A binder for this site has an awkward piece of chemistry to solve. The surface, on the putative HAD-hydrolase YfnB from Spirochaetia, is largely loop, and it mixes greasy side chains with an asparagine, an aspartate and exposed backbone. Covering the greasy parts means displacing water from their polar neighbours, which then need new partners.

The target sequence: MYRYLFFDADGTLFDFEQAEHQAFHLMAQQMGIAAEEEHFLQYKACNASCWKEFERGTLTLDSLKTKRFERFSAETNLPLDPVFASQSYQHHLAAQGILFDHSLPVLSTLVSRGYTLFIATNGIADVQWGRLKKSGITHFFQDIFISEELGCQKPDTRYFTAMLERSQLKEKKQHCLMIGDSPASDIQGAVDSGIDSLWYNPHNQALPSPLKATYTVHRLEEILNLLTKPV

The starting design, an 86-residue helical minibinder: MSEERRRELAAELRRAIRELYAVAIERAERTGRDLTEEDRAVLRVFFAVMRENLLEREYMELYRVIMRGWRRVQRALRRKRAAEAS

The predicted pose of the binder on its target:
Amino acid sequence: MYRYLFFDADGTLFDFEQAEHQAFHLMAQQMGIAAEEEHFLQYKACNASCWKEFERGTLTLDSLKTKRFERFSAETNLPLDPVFASQSYQHHLAAQGILFDHSLPVLSTLVSRGYTLFIATNGIADVQWGRLKKSGITHFFQDIFISEELGCQKPDTRYFTAMLERSQLKEKKQHCLMIGDSPASDIQGAVDSGIDSLWYNPHNQALPSPLKATYTVHRLEEILNLLTKPV
Amino acid sequence: MSEERRRELAAELRRAIRELYAVAIERAERTGRDLTEEDRAVLRVFFAVMRENLLEREYMELYRVIMRGWRRVQRALRRKRAAEAS
């Protein structure tokens, strides 16, 4: 049935929360800020709020990079230079290629079975390339699609169209599978683009109605029971 | 920018930072009030000038002056709060 597998990165292959935690603390050390969990949680809230605005189109990605630190500085009353903090944080984050334990075994097995693999990720290009380099998994993938480089993001169908065009797979959608953990970006985008989807649902959540995934797994290793032989 | 001009700018910024915090510390001690929005606006200007004109190590030296001033304000706030509670 499938030959071409599109993997989400963060939350599926990469432990992004651990990467954020490390990058925040390294930035804090560089800037002489106490690396308290309260500050990290405040940063995460500011970051989440900025990403929601970006998704709504009320904030550009370039602005997001510094705005989250402007908000963090305002909320904590720390005298933080948001431009320098952004540069420091992104530098450190780009070095955090932290994978989930399942990632290497799953990717290695699928390649050995003859599947063609891709990454489909929303994110900041310099950060994602740095993390991919540090993780050592780039060689598994025929191509890597980062939203900042494409100029659009999941779930926008333009993202999926651009990805399929560059892969020369527009006429082979029935052989493509989108694999990811995010209903709102990965599953929604695949459905809207006519691509089968596999939802990695490790926290046993419900899909928002009426969204449906073609497959659902609770441990990513379970995809190896479905993906036994490429077509 | 020449090395001489950069040194002059760094010295001017250091003095301005110290003046800002001298006022802010006194206000915190007298009133228990933290940095104002005006203080933060001035600091944003200082950061922009530092970033655009200084070498990274010079930037970090002045940033440490800012952080020391900020810590002194926070100590003043804690002392004022404690005195009002007693």

Every structure and every change in binding here comes from computation, not experiment. Each candidate is made from the best design so far, the incumbent, and compared with it.

## Alanine at 51

What does R51->A do to complex formation with the target?

Prediction: Complex formation is strongly disfavoured. In the starting design, R51 on the binder's second helix forms a salt bridge with target D81 and lies against V83. Alanine has neither the charge nor the reach to do this, and no reliable pose emerges. The arginine looks like an anchor, and it stays.

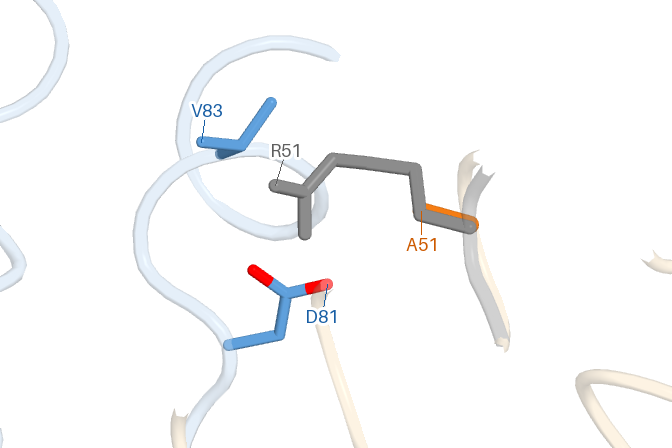
R51->A laid onto the earlier pose near target D81 and V83, with the old side chain in gray, the new one in orange and target residues in blue. These views use one predicted model apiece and draw its polar contacts as dashes; a bond that most other predictions lack is treated as absent in the text.

## Tyrosine at 47

Does F47->Y make this a weaker binder?

Prediction: Not weaker; stronger, in fact. F47, also on helix 2, rests against target P79, L80 and D81. Tyrosine keeps the ring against L80 and D81 and adds a hydrogen bond to the P79 backbone, plausibly satisfying a polar group that phenylalanine cannot.

Elsewhere, the backbone of binder L35 gains a hydrogen bond to target N77, and binder Y63 gains one to the backbone of target M31, while binder Y59 loses its packing against D81. This candidate becomes the incumbent.

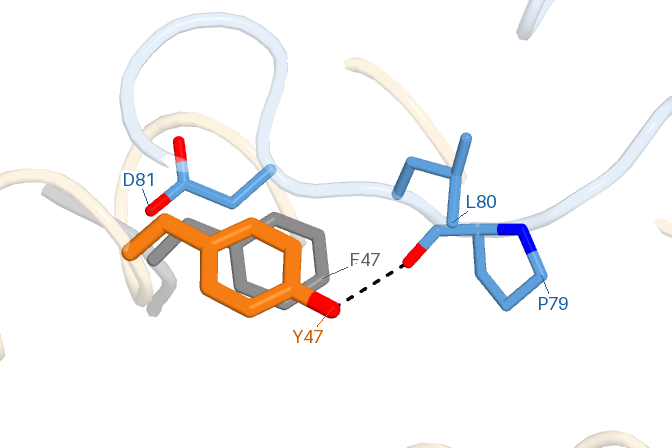
F47->Y beside target P79, L80 and D81.

## Tryptophan at 67

How does M67->W look for binding?

Prediction: Very poor; binding deteriorates sharply. M67, on helix 3, only grazes target M31, G32, I33 and P79. Tryptophan makes fuller contact with I33, L78 and P79, so the contacts alone do not explain the loss. Perhaps the rigid ring is harder to accommodate than a flexible methionine. M67 is retained.

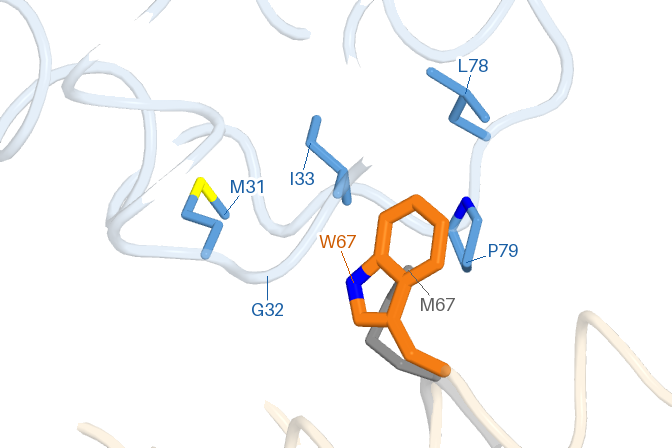
M67->W with target M31, G32, I33, L78 and P79.

## Methionine at 44, tryptophan at 59

What is the net effect of giving the incumbent R44->M and Y59->W?

Prediction: A large net loss in binding. R44, on helix 2, has no lasting contact with the target, whereas Y59, on helix 3, hydrogen-bonds to target D81 and sits against F84. The double mutant cannot be placed with confidence. A bulkier ring at 59 is the natural suspect, but the two mutations are not separated, and both are dropped.

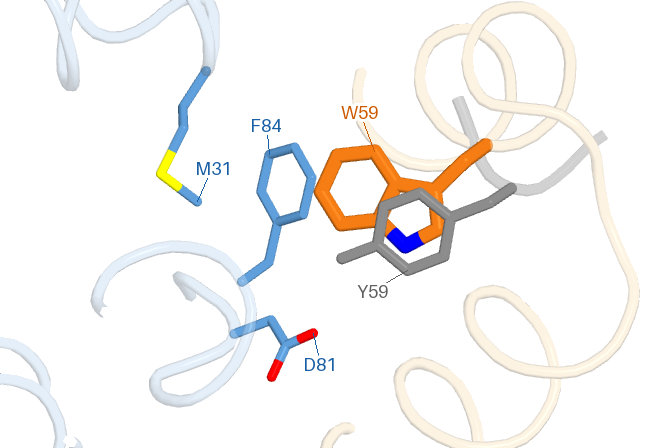
Y59->W near target M31, D81 and F84.

## Glycine at 51

How would R51->G change the interaction?

Prediction: It would weaken it greatly. Glycine gives up the salt bridge to target D81 and the packing against D81 and V83, leaving no convincing binding mode. It also tends to loosen helices, but alanine favours them and fares badly too, so the missing arginine side chain is the simpler explanation. R51 remains.

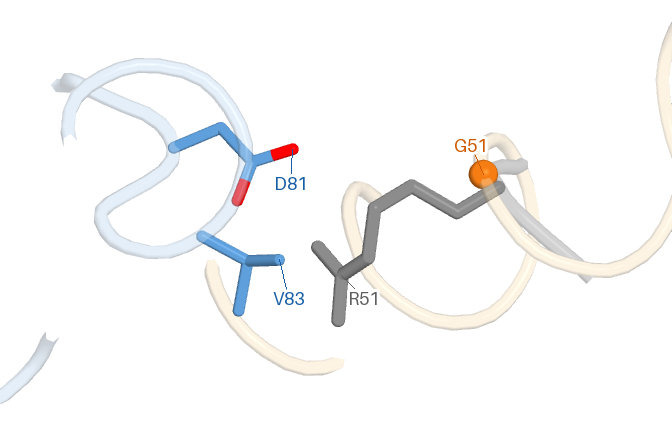
R51->G laid onto the earlier pose beside target D81 and V83.

## Isoleucine at 37, proline at 56

What do E37->I and E56->P together do to complex formation?

Prediction: Complex formation is favoured. Neither position 37 on helix 2 nor position 56 on helix 3 touches the target consistently, before or after, so the contacts offer no explanation. Removing negative charge or stiffening the backbone might help, though neither mutation can be credited alone. Both pass into the new incumbent.

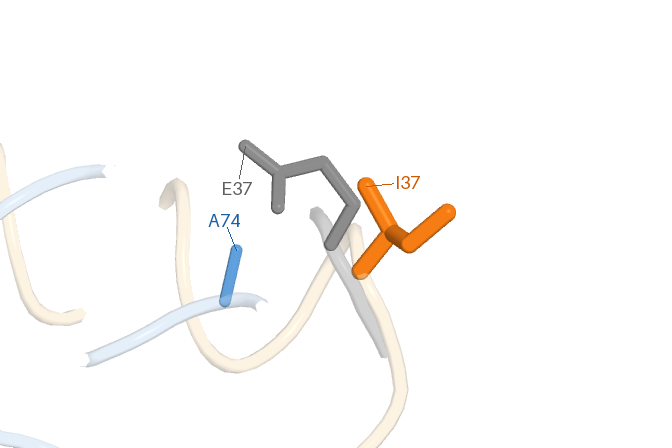
E37->I with target A74.

## Asparagine at 34, tryptophan at 59

Is the binder weaker with D34->N and Y59->W?

Prediction: Yes, much weaker. Binder D34, in a loop, hydrogen-bonds to target N77, and Y59 engages D81 and F84. With both replaced, the model finds no dependable pose. Tryptophan at 59 has now appeared in two heavy losses, which deepens the suspicion, although losing the aspartate's charge could also matter here. Neither mutation is kept.

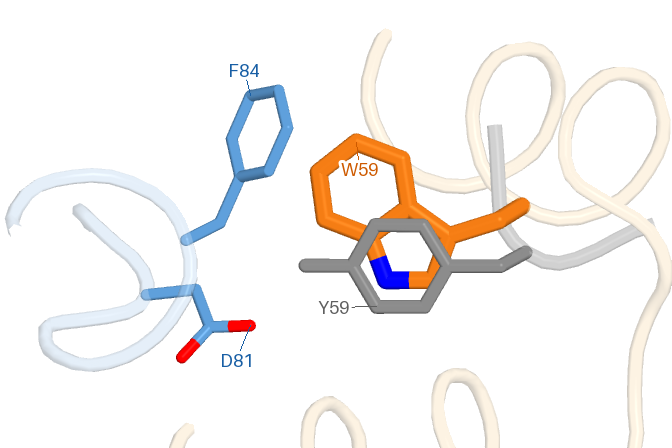
Y59->W beside target D81 and F84.

## Methionine at 35, histidine at 47

How does the pairing of L35->M and Y47->H look?

Prediction: Poor, with a steep decline in binding. Binder L35, in the loop, bonds to target N77 through its backbone and leans on P79. Y47 bonds to the P79 backbone and covers L80 and D81. The candidate's placement is uncertain. Histidine is shorter and more polar than tyrosine and may not span the same gap, but methionine could share the blame. The incumbent stands.

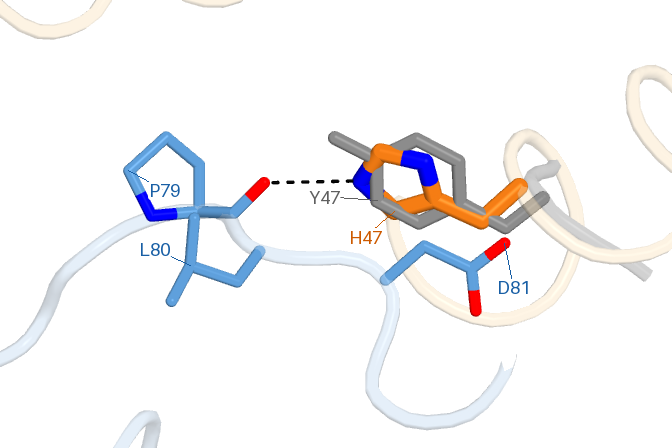
Y47->H near target P79, L80 and D81.

## Phenylalanine at 47

What is the net effect of the reversal Y47->F?

Prediction: A large net loss in binding. The ring still meets target P79, L80 and D81, but the hydrogen bond to the P79 backbone goes, as does binder L35's contact with P79. Binder M67 now touches P79 and binder W70 bonds to the N77 backbone, apparently without making up the difference. Tested alone in both directions, the hydroxyl is favoured each time, so Y47 stays.

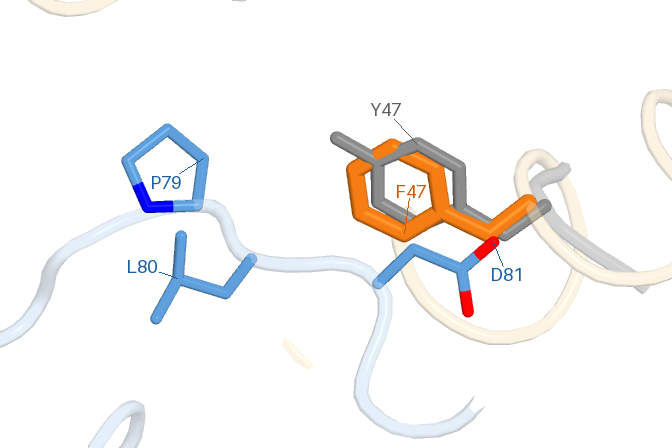
Y47->F with target P79, L80 and D81.

## Tyrosine at 35, tryptophan at 66

How would L35->Y with I66->W change the interaction?

Prediction: It would weaken it severely. Binder L35 contacts target N77 and P79, while I66 on helix 3 just brushes P79. No trustworthy pose survives the switch to aromatics. Crowding around the target's proline is a reasonable guess, though either ring could be responsible. Both mutations are discarded.

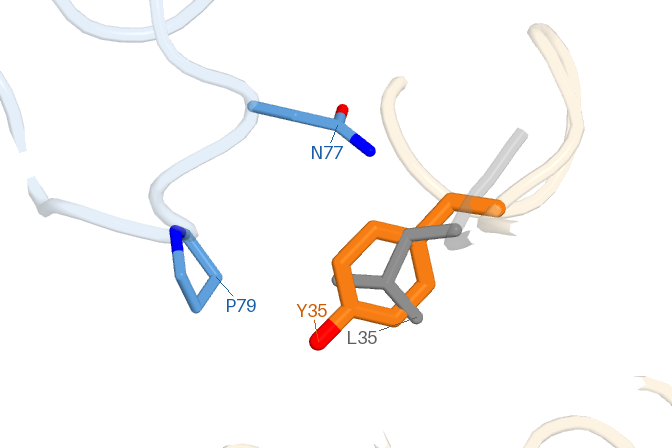
L35->Y laid onto the earlier pose near target N77 and P79.

## Valine at 35, lysine at 51

What happens to complex formation with L35->V and R51->K?

Prediction: It is heavily disfavoured. The binder adopts a different pose, in which V35 has no stable target contact and K51 hydrogen-bonds with target K133 and K134 and rests against the latter. The old links from these positions to N77, P79, D81 and V83 are gone. Lysine keeps the charge but lacks arginine's flat, multi-donor tip, which may matter; so may the shorter valine. The incumbent is unchanged.

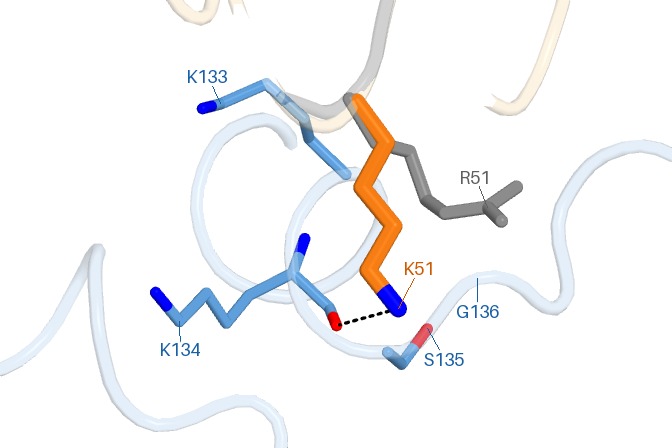
R51->K with the old binder laid onto the new pose, near target K133, K134, S135 and G136.

## Isoleucine at 10, lysine at 40

Do A10->I and R40->K weaken the binder?

Prediction: Yes, it is weaker. Position 10, on helix 1, makes no steady contact in either form. R40, on helix 2, both hydrogen-bonds to target N77 and lies against it, while lysine keeps only the bond. Binder L35 also slips off P79. That looser fit could account for the loss, though an effect of I10 on the fold cannot be excluded. Neither is adopted.

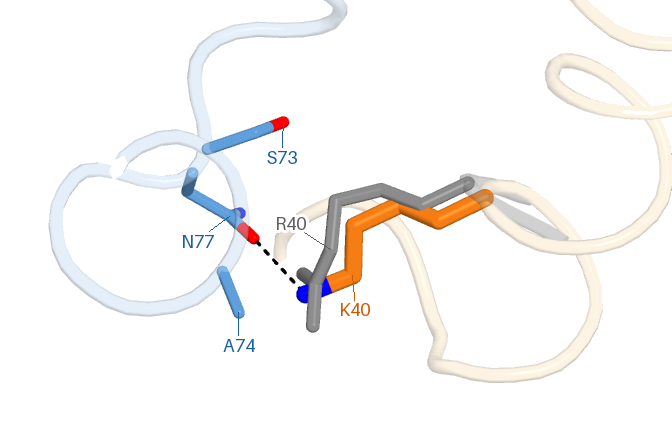
R40->K beside target S73, A74 and N77.

## Glutamate at 57, valine at 66

How do R57->E and I66->V look for binding?

Prediction: Promising, as binding improves. Both positions are on helix 3, and 57 has no regular contact with the target either way. Where isoleucine only skims target P79, the smaller valine settles against it, and binder Y47 gains contact with P79 too. Trimming the side chain may let the helices close in, although the charge reversal could contribute. This is the new incumbent.

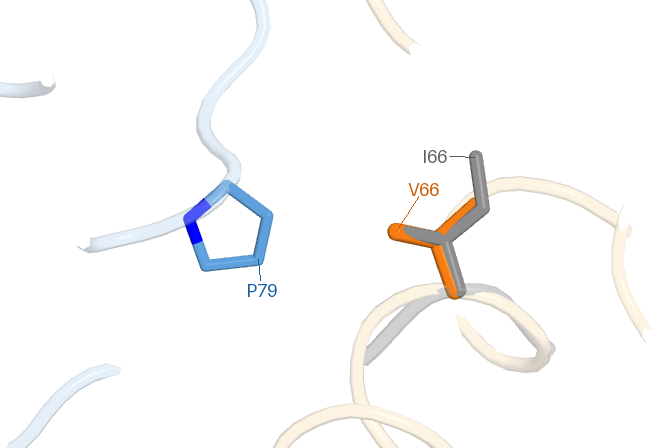
I66->V next to target P79.

## Tyrosine at 34, histidine at 71

What is the net effect of D34->Y plus R71->H?

Prediction: A net loss in binding. Y34 touches target N77 but lacks the aspartate's hydrogen bond. On helix 3, H71 loses the arginine's bond to the backbone of target G32. Binder L35 also lets go of N77 and P79, while binder W70 picks up a bond to the N77 backbone. The lost polar contacts probably outweigh that gain, with neither mutation singled out. D34 and R71 stay.

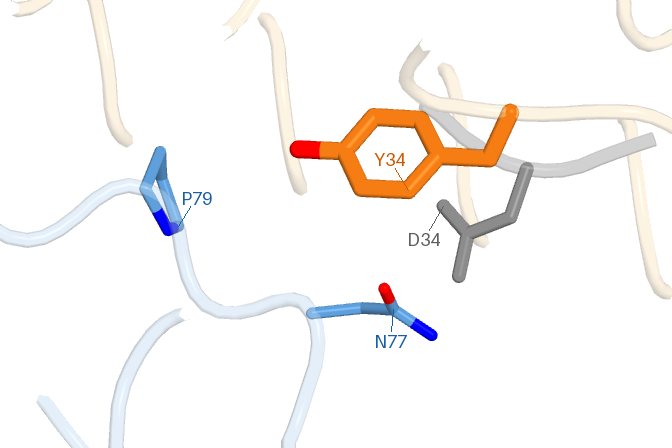
D34->Y near target N77 and P79.

## Tyrosine at 40

How would R40->Y change the interaction?

Prediction: It would weaken it drastically. The arginine's hydrogen bond and close fit with target N77 give way to a complex with no well-defined pose. Tyrosine can donate a hydrogen bond, but its stiff ring probably cannot follow the path of a long, flexible side chain. R40 is kept.

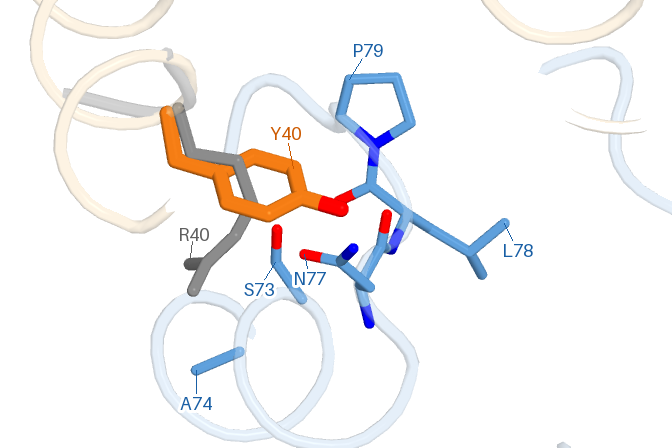
R40->Y laid onto the earlier pose by target S73, A74, N77, L78 and P79.

## Phenylalanine at 59

What does Y59->F do to complex formation?

Prediction: It leaves complex formation essentially unaffected. Phenylalanine loses the hydrogen bond to target D81 but lies against both D81 and F84. Binder Y47 loses its packing against P79, and R51 its packing against D81. This hydroxyl seems dispensable, perhaps because R51 still supplies D81 with a charged partner. With no clear gain, Y59 stays.

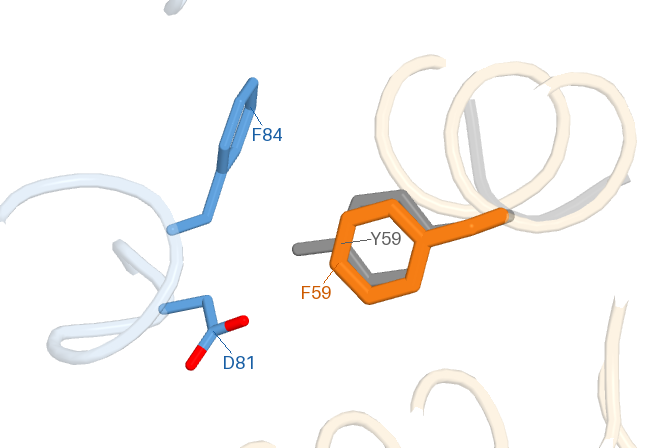
Y59->F beside target D81 and F84.

## What this target wants

The best design overall carries E37->I, F47->Y, E56->P, R57->E and I66->V. It is predicted to bind far better than the starting design, with a confidently modelled interface.

Its sequence: MSEERRRELAAELRRAIRELYAVAIERAERTGRDLTIEDRAVLRVFYAVMRENLLPEEYMELYRVVMRGWRRVQRALRRKRAAEAS

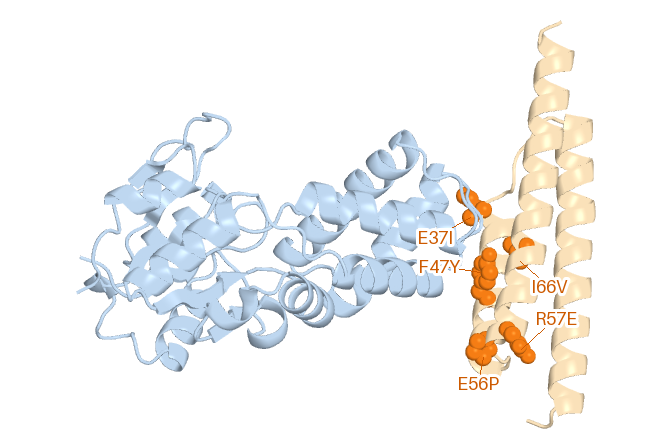
The whole final complex, with the target in pale blue, the binder in pale orange and side chains that differ from the start as orange spheres.

The predictions favour a binder that grips the target loop from N77 to D81 with well-placed polar groups. The clearest preferences are arginine at 51 for target D81, tyrosine at 47 for the P79 backbone, and arginine at 40 for N77. Binder D34 and the L35 backbone also hold N77, while binder Y63 and R71 reach the backbone of target M31 and G32, though these are not tested individually.

Around those bonds, the models favour a snug hydrophobic fit. Binder L35, V66 and W70 surround target P79, and binder Y59, M60 and Y63 cover target F84. Either tyrosine or phenylalanine serves at 59.

The predictions argue against stripping the side chain from 51, removing the hydroxyl at 47, or installing tyrosine at 40 or tryptophan at 67. Tryptophan at 59 or 66, tyrosine at 34 or 35, and lysine in place of the interface arginines at 40 and 51 also look unpromising, although each is seen only alongside another mutation.